# Reading an antibody interface, one mutant at a time

The starting design is an antibody Fv, with heavy (HC) and light (LC) variable domains, directed at a GSKIP domain-containing protein from Trichoplax. Everything said here about structure and binding comes from computational prediction rather than measurement.

Target sequence: MDASESGDIRQEALAIMKEIAFSVKDIHAAKSLPWLFEICYINVITQEGKNYCIEVTASGWRIVGYENNKIDADNPSDYYETLYSLLDNYSPLYRESFGQAVIAKLNKFKETDPQ

Starting design: VH: QVQLQESGPGLVKPSETLSLTCTVSGGSSDWYLYLWGWIRQPPGKGLEWIGSIYNKEHIRYNPSLKSRVTISVDTSKNQFSLKMNSMTAADTAVYYCARIGKTVEVDFLPLIYIKEIYWGQGTLVTVSS VL: QSALTQPPSVSGAPGQRVAISCTGSSAILVSWDGVHWYQQLPRTAPKLLIYGSSKRPSGVPDRFSGSQSGTSASLVITGLQPEDEADYFCQSDDYRKKISVFGTGTKVTVL

Predicted structure:
Amino acid sequence: MDASESGDIRQEALAIMKEIAFSVKDIHAAKSLPWLFEICYINVITQEGKNYCIEVTASGWRIVGYENNKIDADNPSDYYETLYSLLDNYSPLYRESFGQAVIAKLNKFKETDPQ
Amino acid sequence: QVQLQESGPGLVKPSETLSLTCTVSGGSSDWYLYLWGWIRQPPGKGLEWIGSIYNKEHIRYNPSLKSRVTISVDTSKNQFSLKMNSMTAADTAVYYCARIGKTVEVDFLPLIYIKEIYWGQGTLVTVSS
Amino acid sequence: QSALTQPPSVSGAPGQRVAISCTGSSAILVSWDGVHWYQQLPRTAPKLLIYGSSKRPSGVPDRFSGSQSGTSASLVITGLQPEDEADYFCQSDDYRKKISVFGTGTKVTVL
């Protein structure tokens, strides 16, 4: 299945959330906000315990809110080209954790996979 | 309860521009939760999607109307608007503003935007000399 | 001219099966949100009947079903009832071209 990398930001957002799940406390689709071809939203809780609602568009990734599923239209962040660079800027603990090759899965034999 | 009310002229001369406004009441800050749009129905005929807008800037139009239509939002007045240029007799219809979709917390994939439509009361626009 | 074309009318006797086609390009028919179908009873606002090409909202009887394949979507009504006499519209988007349309509409007549 060839998913267009430039054409559907929703598929890109879902894939990236899987890649970084071990480097944040929680990450999930903001299901109470629209998921459209042009724009979608995710919620992140960083290891520091900070909540961010993040807008995803062709213009990039930016923080648009500071609670799950809520948009604070007066206080958006700058756009970032990737979620990685956004989190590098807003979560020092993410920066440490992601450099530890988060793609390489940590098999915690004492716990089930994230669920 | 959210209420949608169309306002604008009921009579427009050929070649002139139709300007309609939808006032949204009974809900606050729903601009980020839903699509907002315009749909029309000529007397005795089918539904025609005119266009929709999300978050003030993500717009989709009916391609047959795209060259003549502008949709915009004024969140400070809780309003969104339709302008349609170069009106002809074929544009005579009931015009509805609409809130399109619903916000649900559901745990399923893919994340489908369910286009349940909440209709305004409708306003008849007649194009005649 | 709509990007989604439907037959102008179909008919059937009570208890019979009718099918309504909705045709267009694959770009408008194969989409993330799928094809939606609406039922408009006389002098009423249209109601959502099918979303995501095949899913029914709560309260819609299971004799209504939808499917989609390539350049065609279909609404099927089994066990046709007199109250099913209405106009039916498909709806979909071509997101890359920023298009949204209703189909041309189909009148269902119960004989």
């Amino acid at each position: 299945m060839d998913a267009s990398e430039s054409g559907d930001i929703r598929q890109e957002a879902l894939a990236i959330m899987k890649e970084i799940a071990f480097s944040v406390k929680d990450i999930h689709a903001a299901k109470s906000l629209p998921w459209l071809f042009e724009i979608c939203y995710i919620n992140v809780i960083t290891q520091e315990g900070k909540n961010y609602c993040i807008e995803v568009t062709a213009s990039g990734w930016r923080i648009v809110g500071y609670e799950n599923n809520k948009i604070d239209a007066d206080n958006p962040s700058d756009y970032y080209e990737t979620l990685y660079s956004l989190l590098d800027n807003y979560s020092p603990l993410y920066r440490e954790s992601f450099g530890q090759a988060v793609i390489a899965k940590l098999n915690k034999f004492k716990e089930t996979d994230p669920q | 309860q959210v209420q949608l009310q169309e306002s604008g002229p009921g009579l427009v001369k050929p070649s002139e521009t139709l300007s309609l406004t939808c006032t949204v009441s009974g809900g606050s800050s729903d601009w980020y939760l839903y699509l907002w749009g315009w749909i029309r129905q000529p007397p005795g005929k089918g539904l025609e999607w005119i266009g929709s807008i999300y978050n003030k800037e993500h717009i989709r139009y009916n391609p047959s109307l795209k060259s003549r239509v502008t949709i915009s939002v004024d969140t400070s007045k809780n309003q969104f608007s339709l302008k349609m240029n170069s009106m002809t007799a074929a544009d005579t219809a009931v015009y509805y503003c609409a809130r399109i979709g619903k916000t649900v917390e559901v745990d399923f994939l893919p994340l489908i935007y369910i286009k349940e439509i909440y209709w305004g009361q409708g306003t008849l626009v007649t194009v005649s000399s | 001219q709509s990007a989604l074309t439907q037959p102008p009318s179909v008919s059937g006797a009570p208890g019979q099966r009718v099918a309504i086609s909705c045709t267009g390009s694959s770009a408008i028919l194969v989409s993330w949100d799928g094809v939606h179908w609406y039922q408009q009873l006389p002098r009423t606002a249209p109601k959502l009947l099918i979303y995501g090409s095949s899913k029914r909202p709560s309260g819609v009887p299971d004799r209504f079903s939808g499917s989609q394949s390539g350049t065609s979507a279909s609404l099927v009504i089994t066990g046709l009832q007199p109250e099913d006499e209405a106009d039916y519209f498909c709806q979909s988007d071509d997101y890359r071209k920023k298009i949204s349309v209703f189909g041309t509409g189909t009148k269902v007549t119960v004989l």

Numbering is sequential along each chain, not by an antibody scheme. Binder residues are marked HC or LC, and unmarked residues belong to the target.

The design sits across a target loop running from K31 to I39. HC L35, HC L111 and HC Y113 lie against this loop, as does LC Y95. HC Y54 touches it too and hydrogen-bonds to Y41 on a strand, while HC R60 forms a salt bridge with E38. Beyond the loop, HC Y32 meets I71 and A73, and LC W32 rests on D8 and the helical residues R10, Q11 and L14.

Each mutant is made from, and compared with, the baseline: the best design so far.

## 1. HC L111W

What happens when this CDR-H3 leucine becomes tryptophan?

Prediction: The mutation is predicted to weaken binding. The leucine lies against K31 and W35. Tryptophan keeps both and adds A29, but LC W32 loses D8. The bulkier ring may disturb the fit elsewhere, so its extra reach brings no benefit. The baseline stays.

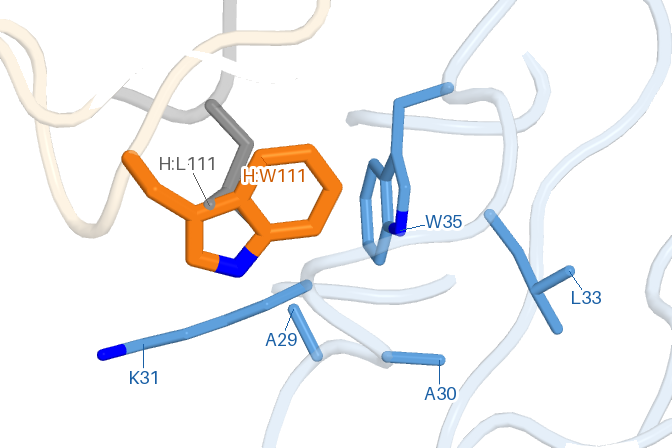
HC L111W near target A29, K31 and W35, with the old binder laid onto the new pose, the old side chain gray, the new one orange and target residues blue. These views use one predicted model apiece and draw its polar contacts as dashes; the discussion ignores those that don't recur across predictions.

## 2. HC V106T and LC K98R

How does the design respond to threonine in CDR-H3 together with arginine in CDR-L3?

Prediction: The pair gives a predicted gain and becomes the baseline. HC position 106 has no lasting target contact before or after. LC K98 has none either, and arginine only grazes E38. A positive group suits that acidic neighbor, but such a faint contact hardly explains the result, and neither mutation can be credited alone.

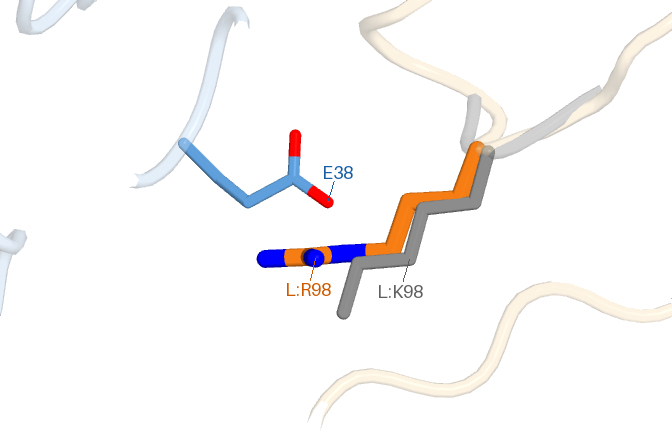
LC K98R beside target E38.

## 3. LC Y95F

What does removing the hydroxyl from this CDR-L3 tyrosine do?

Prediction: Predicted binding is essentially unchanged. Either ring rests against F37, suggesting that the aromatic surface matters more than the hydroxyl. A salt bridge appears between HC D107 and K31 without a net benefit. The baseline keeps tyrosine.

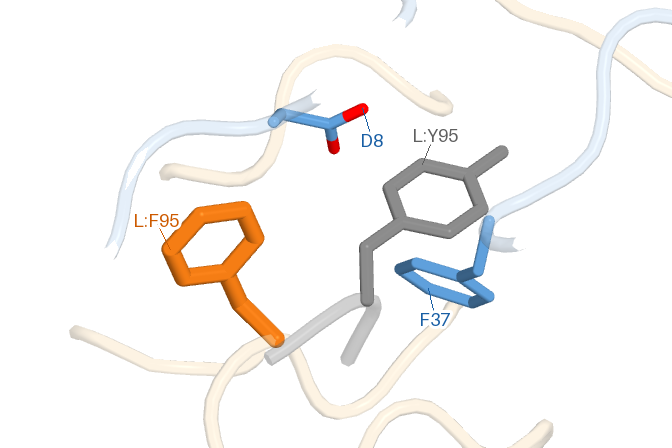
LC Y95F near target D8 and F37, with the old binder laid onto the new pose.

## 4. HC K102N

How does asparagine compare with lysine at this CDR-H3 position?

Prediction: Asparagine is predicted to strengthen binding. Lysine makes no persistent contact, whereas asparagine touches L36 and forms a backbone-to-backbone hydrogen bond with W35. HC V104 and HC D107 also settle against K31, and HC D107 gains a backbone hydrogen bond with A29.

Since these bonds use main-chain atoms, the side chain probably helps indirectly: a short, neutral, polar residue may let CDR-H3 lie closer to the target loop. This mutant becomes the baseline.

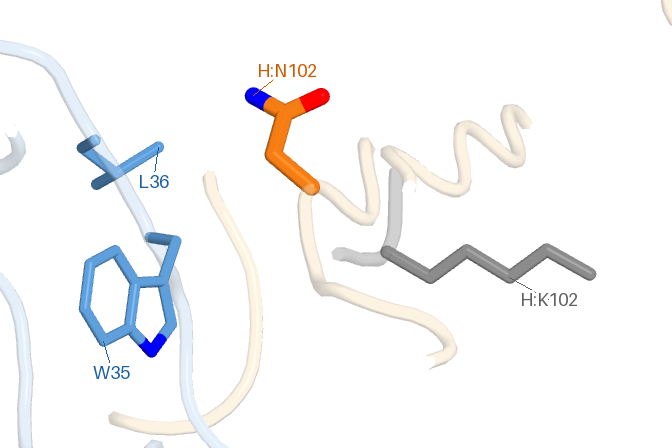
HC K102N beside target W35 and L36.

## 5. HC Y54H

What follows from exchanging this CDR-H2 tyrosine for histidine?

Prediction: The result is a predicted gain, and the mutation is carried forward. Histidine keeps the contact with P34 and the packing and hydrogen bond with Y41, while giving up L36 and I39. In CDR-H1, HC Y32 gains L33 and K70, and HC L33 gains S32. HC D107 loses its packing on K31, and HC L109 loses K18.

The smaller ring can still hydrogen-bond, and it may leave room for CDR-H1 to approach the target.

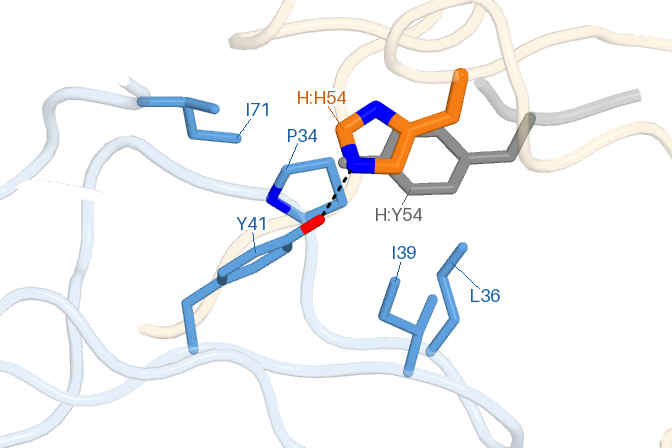
HC Y54H among target P34, L36, I39 and Y41.

## 6. HC Y32F and LC R96Y

How does phenylalanine in CDR-H1 fare alongside tyrosine in CDR-L3?

Prediction: Together they bring a large predicted loss. HC Y32 touches L33, K70 and I71, but phenylalanine retains only I71. LC R96 brushes S6, while its replacement lies against S4. HC H54 gains I39 and LC Y95 hydrogen-bonds to R10, but the HC N102 backbone bond to W35 disappears, along with the contacts of HC V104 with W35 and HC L33 with S32.

A looser hold on the target loop is a plausible cause, though the blame cannot be divided between the mutations. Neither is kept.

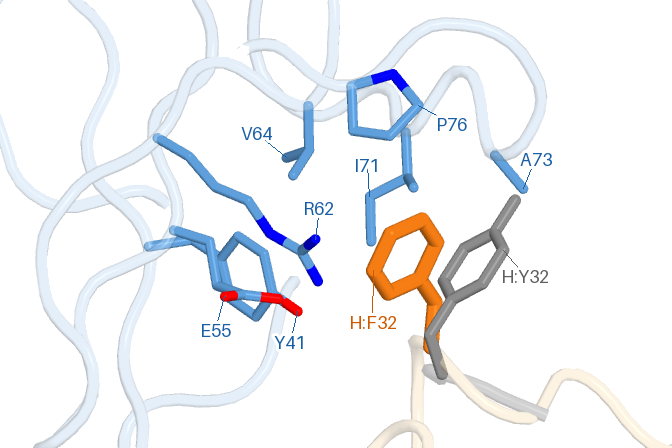
HC Y32F near target Y41, I71 and A73, with the old binder laid onto the new pose.

## 7. HC H54S

What if this CDR-H2 histidine becomes serine?

Prediction: Serine is predicted to weaken binding greatly. It touches I39 but loses P34 and Y41, hydrogen bond included. CDR-H1 also lets go of S32, L33 and K70. New contacts with A73, E55 and T57 do not compensate.

Tyrosine and histidine both span P34 and Y41, and serine is probably too short to do so. Histidine remains in the baseline.

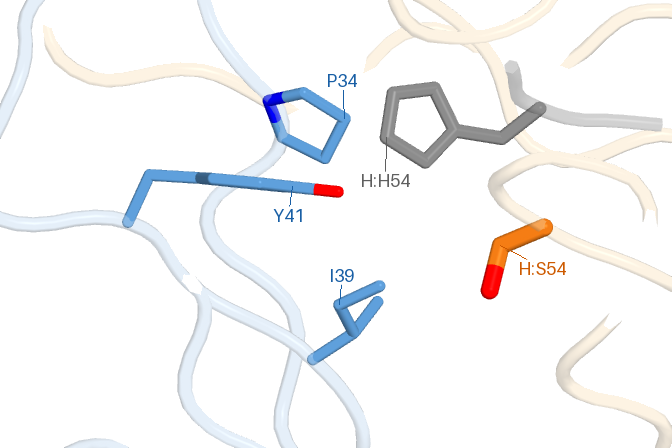
HC H54S near target P34, I39 and Y41.

## 8. HC F108M

What is the effect of methionine in place of this CDR-H3 phenylalanine?

Prediction: Neither a gain nor a loss is predicted. Phenylalanine only skims L14, and methionine makes no regular contact. The position appears peripheral enough to accept either hydrophobic side chain. The baseline is unchanged.

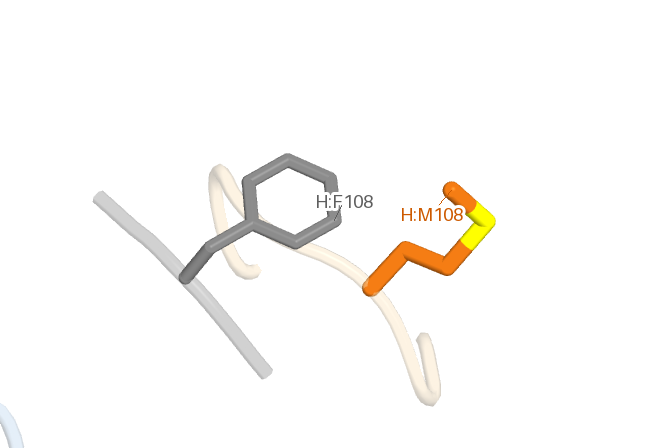
HC F108M, with the old binder laid onto the new pose and no target residue close enough to be drawn.

## 9. LC D33N

What happens when this CDR-L1 aspartate becomes its neutral amide?

Prediction: A predicted loss follows. Aspartate forms a salt bridge with R10, whereas asparagine has no stable target contact. The pose shifts: CDR-H3 picks up contacts with P34, L14 and W35, while CDR-H2 loses I71, a salt bridge to R62 and a hydrogen bond to E55.

The two side chains are nearly the same size, so the charge is probably what helps hold the binder in place. The baseline keeps aspartate.

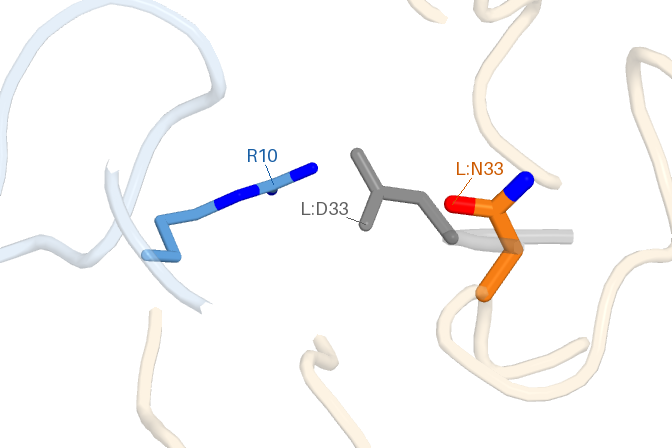
LC D33N near target R10.

## 10. HC N55Y

How does tyrosine compare with asparagine at this CDR-H2 position?

Prediction: Tyrosine is predicted to weaken binding. Asparagine sits against I71, but the larger ring finds no consistent partner. CDR-H1 again loses S32, L33 and K70, despite gains elsewhere at A73, I39 and T57. The ring may be too bulky for the space beside I71, and the mutation is dropped.

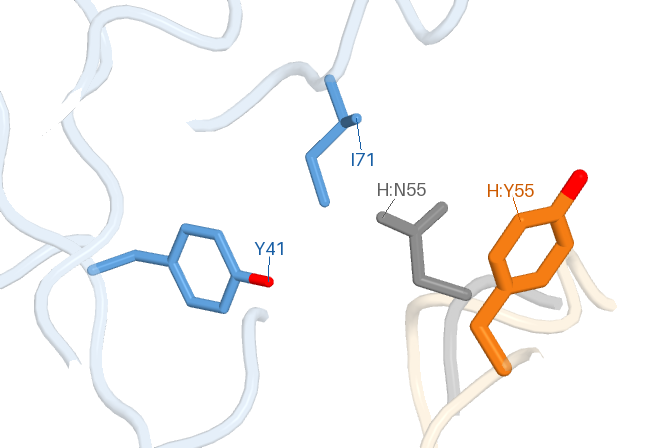
HC N55Y near target Y41 and I71.

## 11. HC T103S

What does trimming a methyl group from this CDR-H3 threonine do?

Prediction: Binding is expected to stay about level. Threonine touches K31 and S32, and serine keeps only S32. The methyl group and the K31 contact therefore seem dispensable. Threonine stays in the baseline.

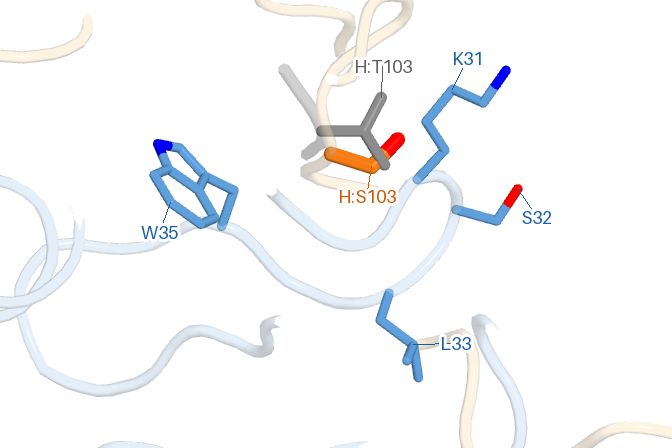
HC T103S beside target K31, S32, L33 and W35.

## 12. HC Y32F and HC T103G

How does phenylalanine in CDR-H1 combine with glycine in CDR-H3?

Prediction: This pair yields a predicted loss and is not kept. Phenylalanine holds I71 and adds A73, but loses L33 and K70. Glycine trades threonine's packing on K31 and S32 for glancing contacts with S32, L33 and W35. HC D107 gains packing on K31 and HC L111 gains A29, while HC L109 loses L14.

Both mutants containing HC Y32F lose L33 and K70, hinting that the hydroxyl helps position the ring. That mutation is never tested alone, however, and glycine's flexibility could also contribute here.

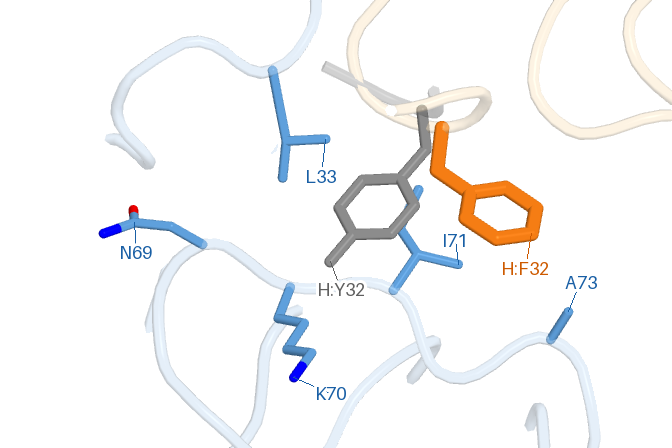
HC Y32F near target L33, K70, I71 and A73.

## 13. HC N102L

What follows when this CDR-H3 asparagine becomes leucine?

Prediction: Binding is predicted to weaken sharply. Leucine touches P34, but the L36 contact and the backbone bond to W35 are gone. The pose moves, adding contacts elsewhere with L36, L14 and Q11, while CDR-H2 loses I71 and the R62 salt bridge. Relief of a like-charge approach between HC E57 and E55 does not rescue it.

Neither lysine nor leucine supports the W35 bond, which suggests that asparagine's compact polar side chain favors the required loop shape. The baseline stands.

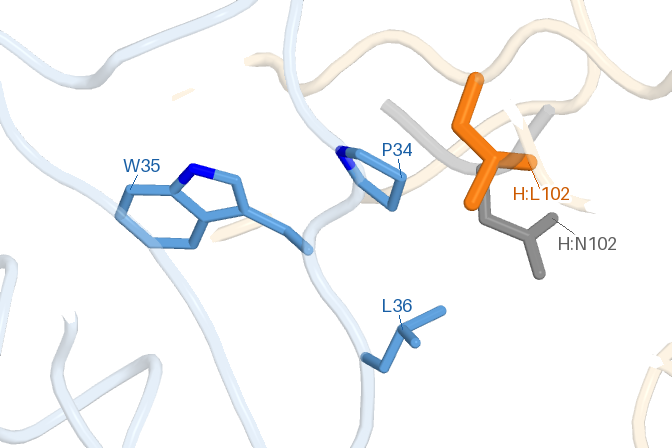
HC N102L near target P34, W35 and L36.

## 14. HC Y113D

How does aspartate compare with tyrosine at this CDR-H3 position?

Prediction: The predicted loss is large. In the baseline, tyrosine lies against R10 and hydrogen-bonds to it. Aspartate makes only marginal contact with R10, W35 and L36, and HC L33 loses S32. Although its charge complements arginine, it probably lacks the reach and broad surface of the ring. The mutation is not kept.

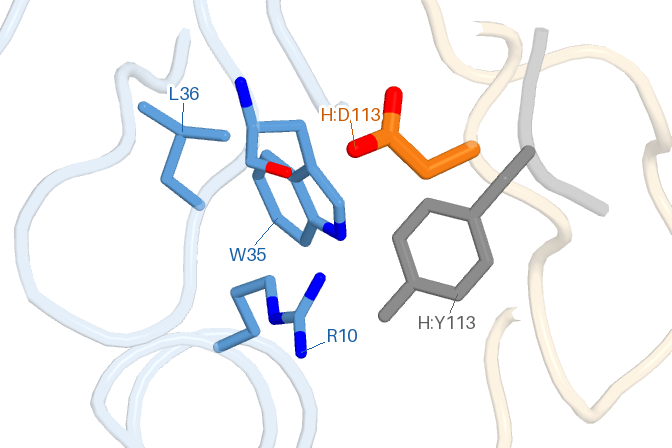
HC Y113D near target R10, W35 and L36.

## The final design

The best design overall is mutant 5, carrying HC Y54H, HC K102N, HC V106T and LC K98R. It shows a large predicted gain over the start, and its interface is modelled with confidence.

Final design: VH: QVQLQESGPGLVKPSETLSLTCTVSGGSSDWYLYLWGWIRQPPGKGLEWIGSIHNKEHIRYNPSLKSRVTISVDTSKNQFSLKMNSMTAADTAVYYCARIGNTVETDFLPLIYIKEIYWGQGTLVTVSS VL: QSALTQPPSVSGAPGQRVAISCTGSSAILVSWDGVHWYQQLPRTAPKLLIYGSSKRPSGVPDRFSGSQSGTSASLVITGLQPEDEADYFCQSDDYRKRISVFGTGTKVTVL

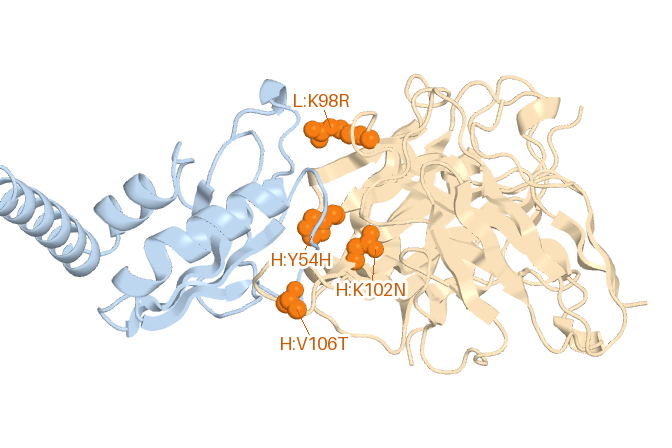
The whole final complex, with the target pale blue, the binder pale orange and the side chains that differ from the start as orange spheres.

## What this target wants

The predictions favor a close fit along the K31 to I39 loop. Asparagine suits HC 102, where the backbone pairs with W35, and leucine suits HC 111. At HC 54, a compact hydrogen-bonding ring spans P34 and Y41. Beside I71, the models prefer asparagine at HC 55 and, less certainly, tyrosine at HC 32.

On the helix, R10 is best served by a negative charge at LC 33 and tyrosine at HC 113. Salt bridges from HC E57 to R62, HC R60 to E38 and HC D107 to K31 also feature in the final model, but are not tested directly.

There is some latitude: tyrosine or phenylalanine at LC 95, threonine or serine at HC 103, and phenylalanine or methionine at HC 108. The predictions argue against bulky rings at HC 55 and HC 111, lysine or leucine at HC 102, replacing the ring at HC 54 or HC 113 with a short side chain, and neutralizing LC D33.